The target is a 14-3-3 domain-containing protein from Rodentolepis nana.

Target sequence: MRYQSEVDTTNEEFKEKAREAYNEASSVASEVLSATNPVRLGLALNHSVFLYEIADDHKAACDMAHATLQEAVANLSETKKEGQPEVCIILQLLRDNLSIWSTDSVEDE

Starting nanobody, numbered sequentially along the chain: DVQLVESGGGSVQAGGSLRLSCAASGKTFLINSMGWFRQAPGKEREGVAAGFPFVGAFYYADSVKGRFTVSLDNAENTVYLQMNSLKPEDTALYYCAARRPGGFLGLGPDDADYWGQGTQVTVSS

A model of the two together, with the target as the first chain:
Amino acid sequence: MRYQSEVDTTNEEFKEKAREAYNEASSVASEVLSATNPVRLGLALNHSVFLYEIADDHKAACDMAHATLQEAVANLSETKKEGQPEVCIILQLLRDNLSIWSTDSVEDE
Amino acid sequence: DVQLVESGGGSVQAGGSLRLSCAASGKTFLINSMGWFRQAPGKEREGVAAGFPFVGAFYYADSVKGRFTVSLDNAENTVYLQMNSLKPEDTALYYCAARRPGGFLGLGPDDADYWGQGTQVTVSS
């Protein structure tokens, strides 16, 4: 027996709540946290995954991950690399996702 | 890595309430989504609630919707499950679970990357 038919309306409510919450959280993070702050980076990673996997907006997901990487890397030249191992991990996860998502692009196949 | 520790389980009469806690520690920046799962004796583990703790957005299994609510304490990296109007069929071992980035946490038993050890909830009629 499948419960998916009973959950479909709940999934759409969840998607809308999540979209609004991510938009708000990302807006606040960009105003109050630096581009290399691990909380801001983790939020951007999670937001981009939501856009790709749940909202099915692959372009927005890639744009967010790419912009986050570019801004963070630009600011790392002013910080000591050895002092932020969690930042490096999150940036690598962003790069990994972009690599996977570009392979999923249908125009290349 | 990431450790999840549940607490707050216990025994309660039908109609009562309990609040479970899930404290996350370690590399908590690796947590994309979290949820609560339960397993009654002789049954498969099932999802109760799941979502994105960073933004406070959660969804629930139909069997608990309107009775259970997830909430957060960002300062303590803790997620709570408030369980109201408990029924004997809610008796189970309750687990906190989390998922790394690269997917979303569904209510199916194979969706989580990290699991706690569980906390027992017993509801007597």

All structures and binding outcomes here are computed predictions, not measurements.

The first variant makes the substitution F29->E in the binder's CDR1 and is predicted to bind worse than the starting design, our initial incumbent. F29 rests against target E86, I89 and I90, whereas the glutamate variant cannot be placed reliably. Losing a hydrophobic partner for the isoleucines probably hurts, and a negative charge near E86 may add to the cost.

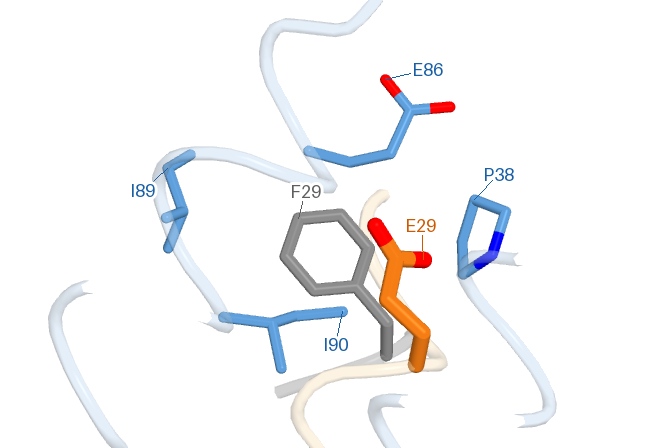
F29->E, laid onto the earlier design's pose near target E86, I89 and I90, with the old side chain gray, the new one orange and target residues blue. Each close-up shows one of several predicted models, with close polar atoms joined by dashes; the text follows the consensus of the predictions, so the two can differ.

For V55->L in CDR2, the computed outcome is negative for binding. The binder's V55 sits against target A21 and Y22, and with leucine the model finds no convincing arrangement. Both are hydrophobic, so shape may matter: leucine branches farther from the backbone.

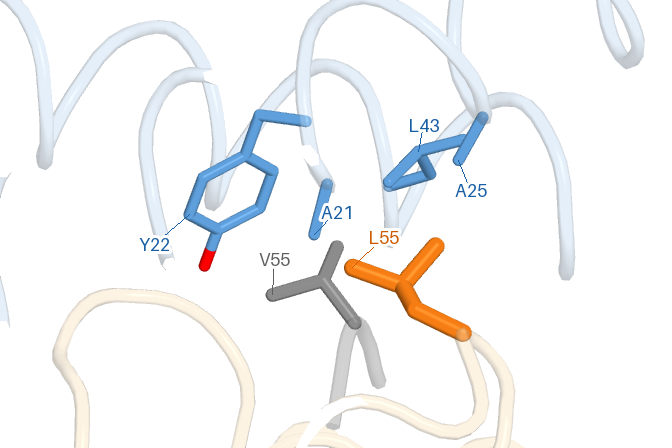
V55->L beside target A21, Y22, A25 and L43.

With F54->I and Y59->Q together in CDR2, the predicted grip on the target tightens. Binder position 54 keeps target L43 and trades V39 for Y22, while Q59 meets target F14 as the tyrosine did. Isoleucine may fit more neatly between Y22 and L43, but neither substitution can be credited alone. The pair carries forward in the new incumbent.

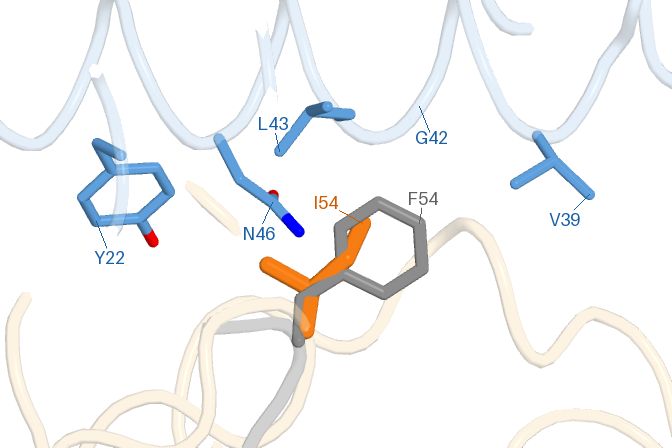
F54->I among target Y22, V39 and L43.

The CDR2 pair I54->P and F58->L is predicted to bind worse than the incumbent. Beforehand, the binder's I54 lies against target Y22 and L43, and F58 only grazes target F14; afterwards, the binding position is uncertain. Proline could reduce the hydrophobic contact and constrain the loop, though L58 may share the blame.

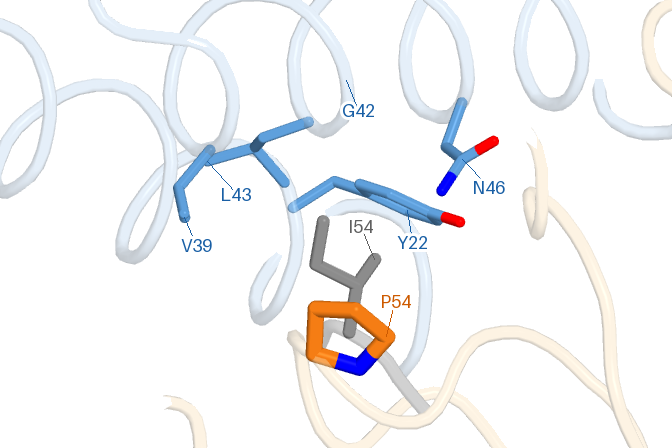
I54->P near target Y22 and L43.

F29->S in CDR1 computes as unfavorable for binding. The phenylalanine's fit against target E86, I89 and I90 gives way to an unreliable model. Serine is uncharged, so repulsion is not needed to explain a loss here; removing the large hydrophobic ring seems to be enough.

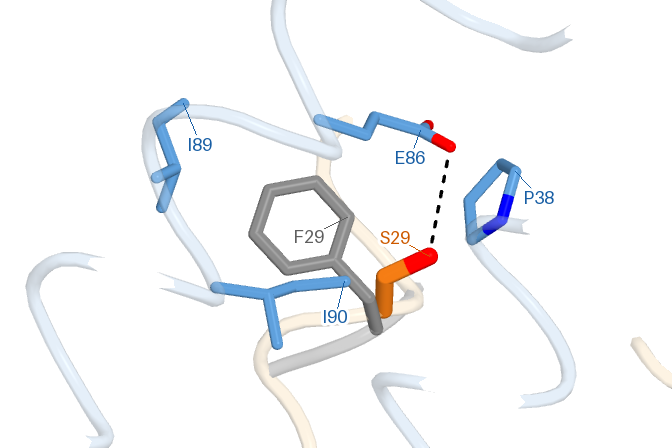
F29->S facing target E86, I89 and I90.

With A57->V in CDR2, the modelled grip tightens greatly. The binder's alanine reaches only target A18, while valine also meets F14 and K17. Its extra methyl groups plausibly fill spare room along this helix, covering nonpolar surface that may include the lysine's hydrocarbon stem. This variant becomes the incumbent.

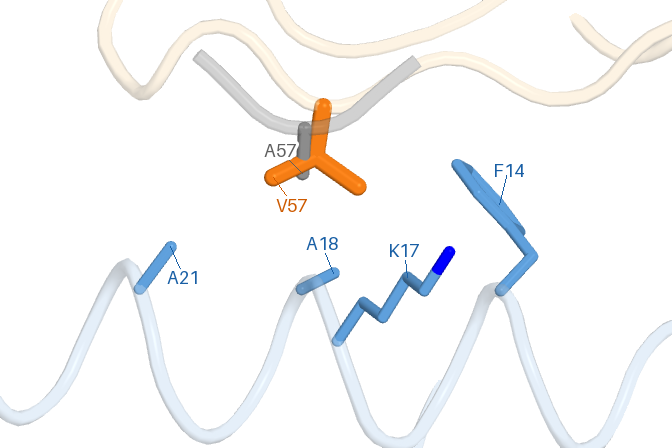
A57->V against target F14, K17 and A18.

Versus the incumbent, V55->F in CDR2 is expected to bind far worse. The ring keeps valine's contacts with target A21 and Y22 and adds A25 and L43. However, the binder's I54 loses Y22 and L43, and its F52 loses target F50. The bulky ring appears to displace its neighbors, so always check what a gain at one position costs elsewhere.

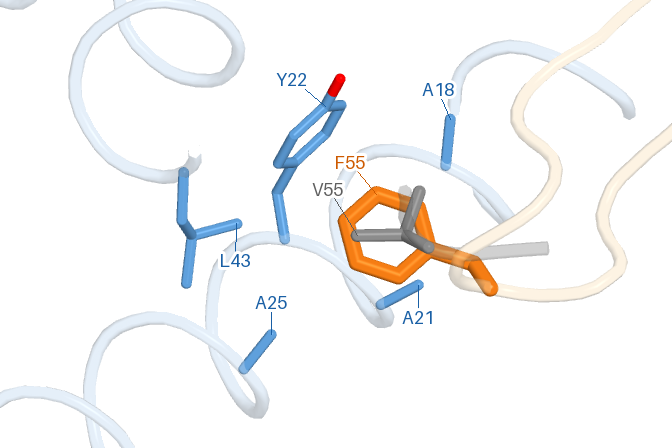
V55->F among target A21, Y22, A25 and L43.

The calculation for F52->Y in CDR2 comes out negative for binding. The binder's F52 nestles among target F14, A18, Y22, F50 and I54, and tyrosine retains all but I54. A hydroxyl is probably costly to bury in this largely hydrophobic pocket.

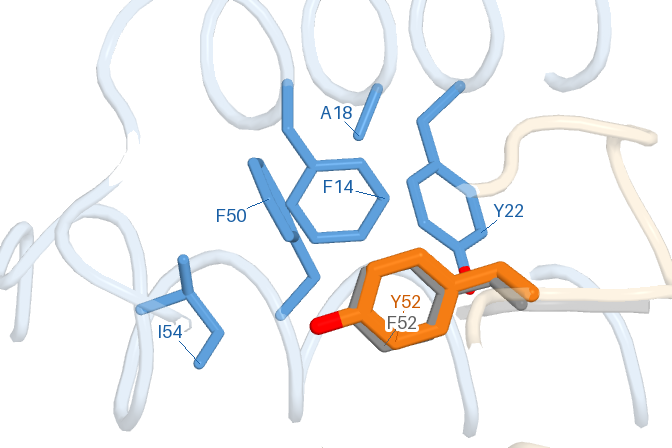
F52->Y amid target F14, A18, Y22, F50 and I54.

With P101->N and G103->R in CDR3, the predicted hold loosens. Binder position 101 moves from target L45 to L93. Glycine 103 brushes target V49 and E53, while arginine brushes only V49 and forms no salt bridge with E53. Proline and glycine both influence backbone shape, so either replacement could disturb the loop.

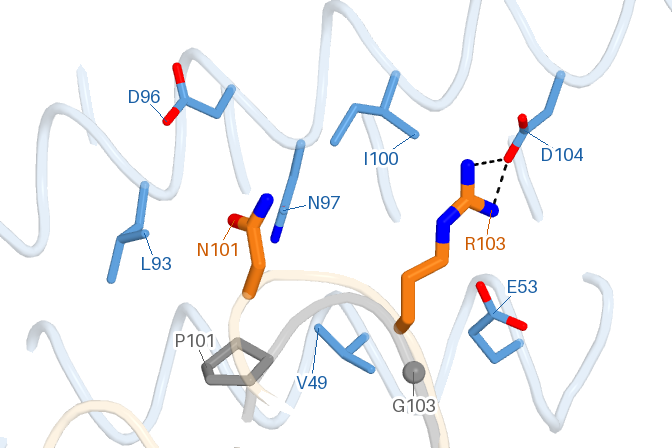
P101->N and G103->R near target V49, E53, L93 and N97.

F29->H in CDR1 is predicted to bind much worse than the incumbent. Histidine keeps no consistent contact with the target, where phenylalanine meets E86, I89 and I90. A ring alone is evidently insufficient, and this smaller, polar one is likely a poor partner for isoleucines.

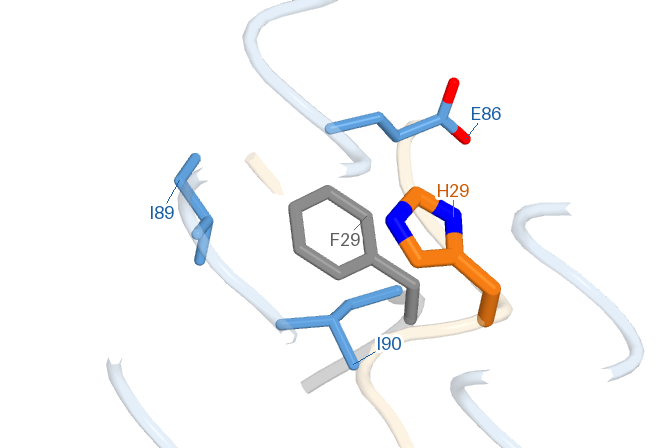
F29->H with target E86, I89 and I90.

For V57->T in CDR2, the computed effect on binding is negative. Threonine touches target F14, K17 and A18 just as valine does, so the contacts do not explain the loss. The two are nearly the same shape, which suggests that this spot prefers a methyl to a hydroxyl.

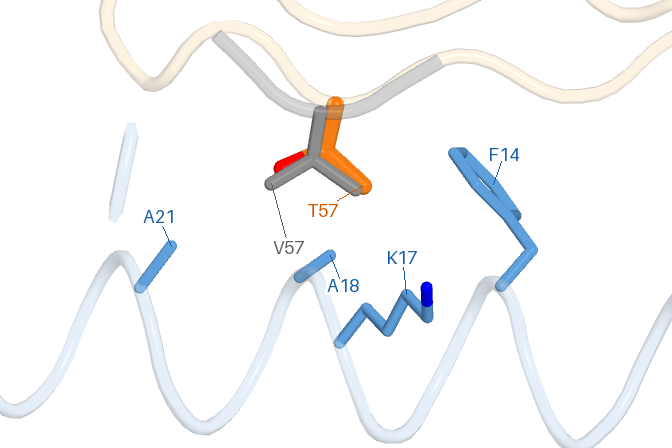
V57->T next to target F14, K17 and A18.

Combining F29->D in CDR1 with V57->A in CDR2 loosens the predicted grip sharply. The binder gives up the ring that meets target E86, I89 and I90 and the valine that spans F14, K17 and A18, and no dependable placement emerges. Earlier variants suggest that both losses matter, although their shares cannot be separated here.

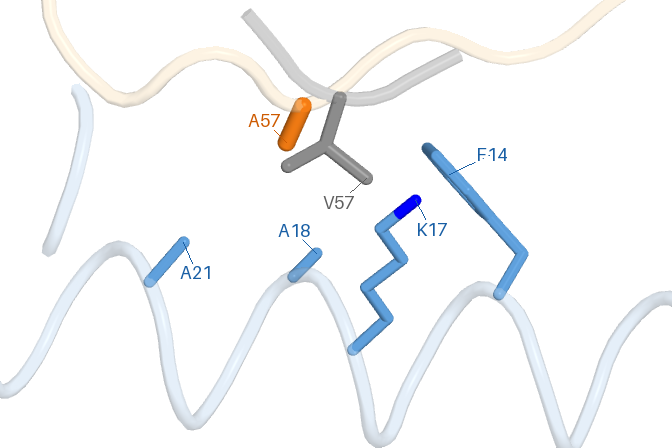
V57->A alongside target F14, K17 and A18.

The variant with V55->I in CDR2 and G102->S in CDR3 is predicted to bind better than the incumbent. The binder's I55 keeps target A21 and Y22 and adds A18; unlike leucine, it preserves valine's branching close to the backbone. S102 skims target E53 and N97, dropping glycine's light touch on V49, and the backbone of binder P101 gains a hydrogen bond to N97. Either substitution could be responsible, and both pass into the new incumbent.

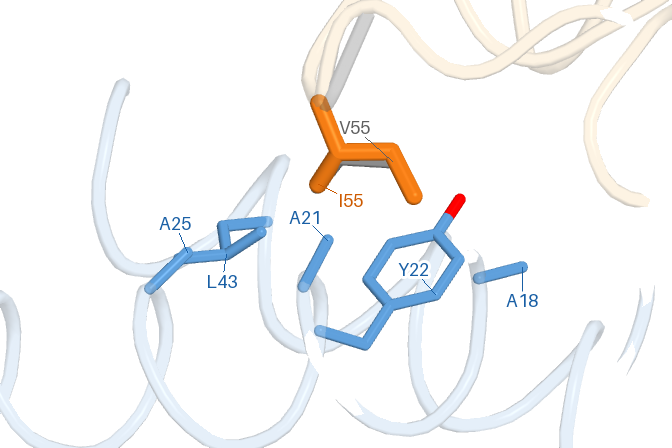
V55->I beside target A18, A21 and Y22.

F52->W in CDR2 with G108->N in CDR3 gives a negative computed outcome for binding. Tryptophan retains target F14, A18, Y22, F50 and I54 and adds a hydrogen bond to Y22, while binder position 108 has no lasting target contact before or after. These contacts leave the loss unexplained. The larger ring may strain the pocket, or losing glycine may hinder CDR3.

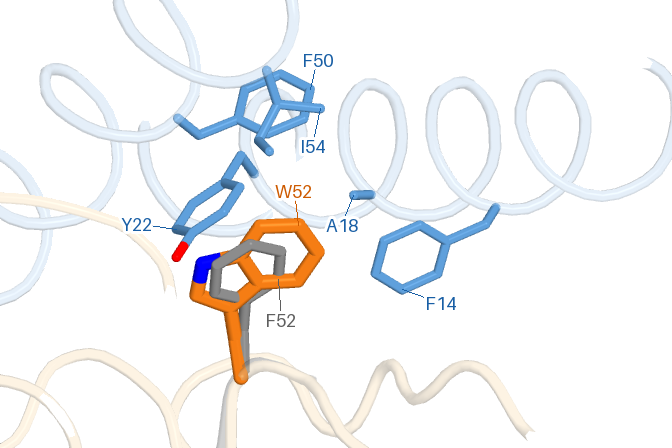
F52->W within target F14, A18, Y22, F50 and I54.

With K27->M in CDR1 and F52->V in CDR2, the modelled hold weakens considerably. Binder position 27 makes no stable target contact either way, but V52 keeps only target Y22 from the phenylalanine's pocket. The binder also shifts: its L30 reaches target V39, and its I31 meets G42 and forms a backbone hydrogen bond to N46. Meanwhile, binder F29 loses E86 and I89, and N32 loses N46. An underfilled pocket is the likelier cause, though it is not tested alone.

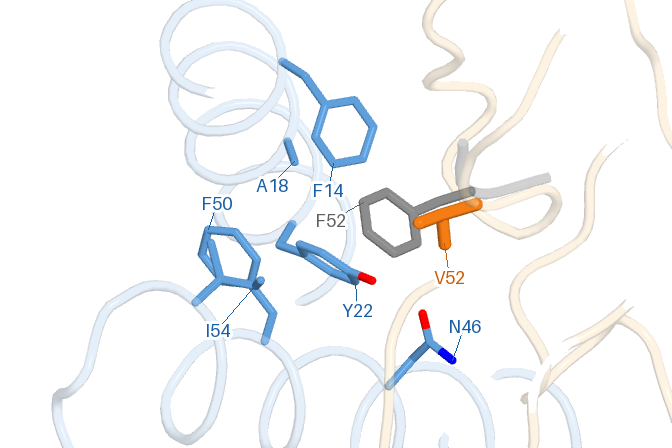
F52->V near target F14, A18, Y22, F50 and I54.

I55->Y in CDR2 with G103->R in CDR3 is expected to bind far worse than the incumbent. The binder's I55 fits against target A18, A21 and Y22, and G103 lightly touches V49 and E53, but the variant has no trustworthy docked arrangement. Tyrosine may crowd position 55 as phenylalanine seemed to, and arginine may also contribute.

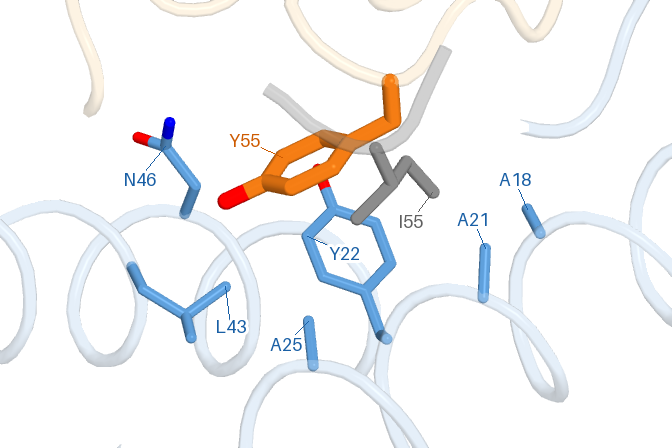
I55->Y beside target A18, A21 and Y22.

For N32->L in CDR1 with P101->L in CDR3, the computed outcome is strongly negative for binding. The binder's L32 keeps target N46 and adds V49. L101, however, exchanges target L45 for L93 and loses the backbone hydrogen bond to N97. The same exchange occurs with asparagine, hinting that proline positions this loop, but neither variant isolates it.

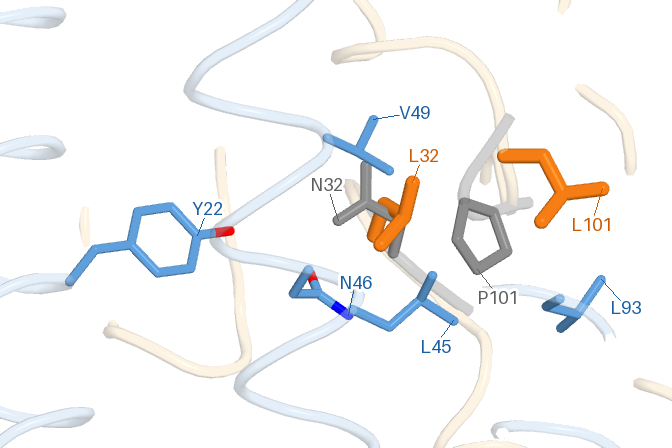
N32->L and P101->L near target L45, N46, V49 and L93.

The best design overall carries F54->I, V55->I, A57->V, Y59->Q and G102->S. It is predicted to bind far better than the starting nanobody, and its interface is modelled with confidence.

Final sequence: DVQLVESGGGSVQAGGSLRLSCAASGKTFLINSMGWFRQAPGKEREGVAAGFPIIGVFQYADSVKGRFTVSLDNAENTVYLQMNSLKPEDTALYYCAARRPSGFLGLGPDDADYWGQGTQVTVSS

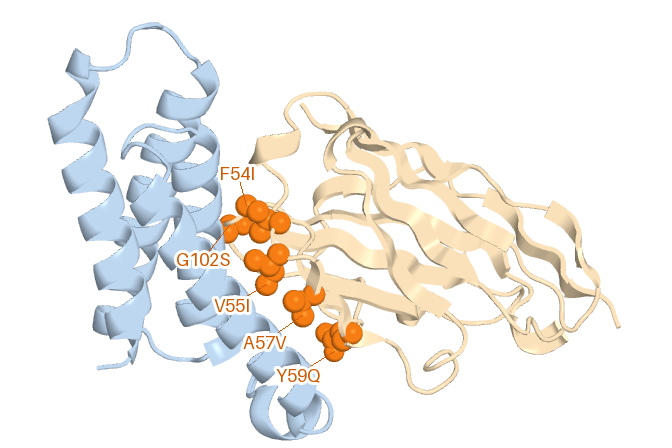
The final complex, with the target pale blue, the binder pale orange and side chains that differ from the start as orange spheres.

For this target, the predictions favor well-fitted hydrophobic side chains, especially in CDR2. The binder's F52 fills the pocket of target F14, A18, Y22, F50 and I54. Around it, compact branched residues fare best: isoleucine at 54 against target Y22 and L43, isoleucine at 55 against A18, A21 and Y22, and valine at 57 against F14, K17 and A18. Valine 57 is the only gain traced to a single substitution; Q59, beside target F14, and S102 each arrive with a partner.

In CDR1, the predictions favor phenylalanine at 29 against target E86, I89 and I90, with N32 retained beside target N46. In CDR3, they favor keeping P101, which meets target L45 and hydrogen-bonds through its backbone to N97. The binder's F104 lies against target E53 and I54 but is never varied.

The models argue against polar or charged residues at binder position 29, hydroxyls at 52 or 57, and leucine or aromatic rings at 55. On the weaker evidence of paired substitutions, they also discourage resizing 52, proline at 54 and arginine at 103. Extra contacts are expected to help only when the side chain suits its site and leaves its neighbors in place.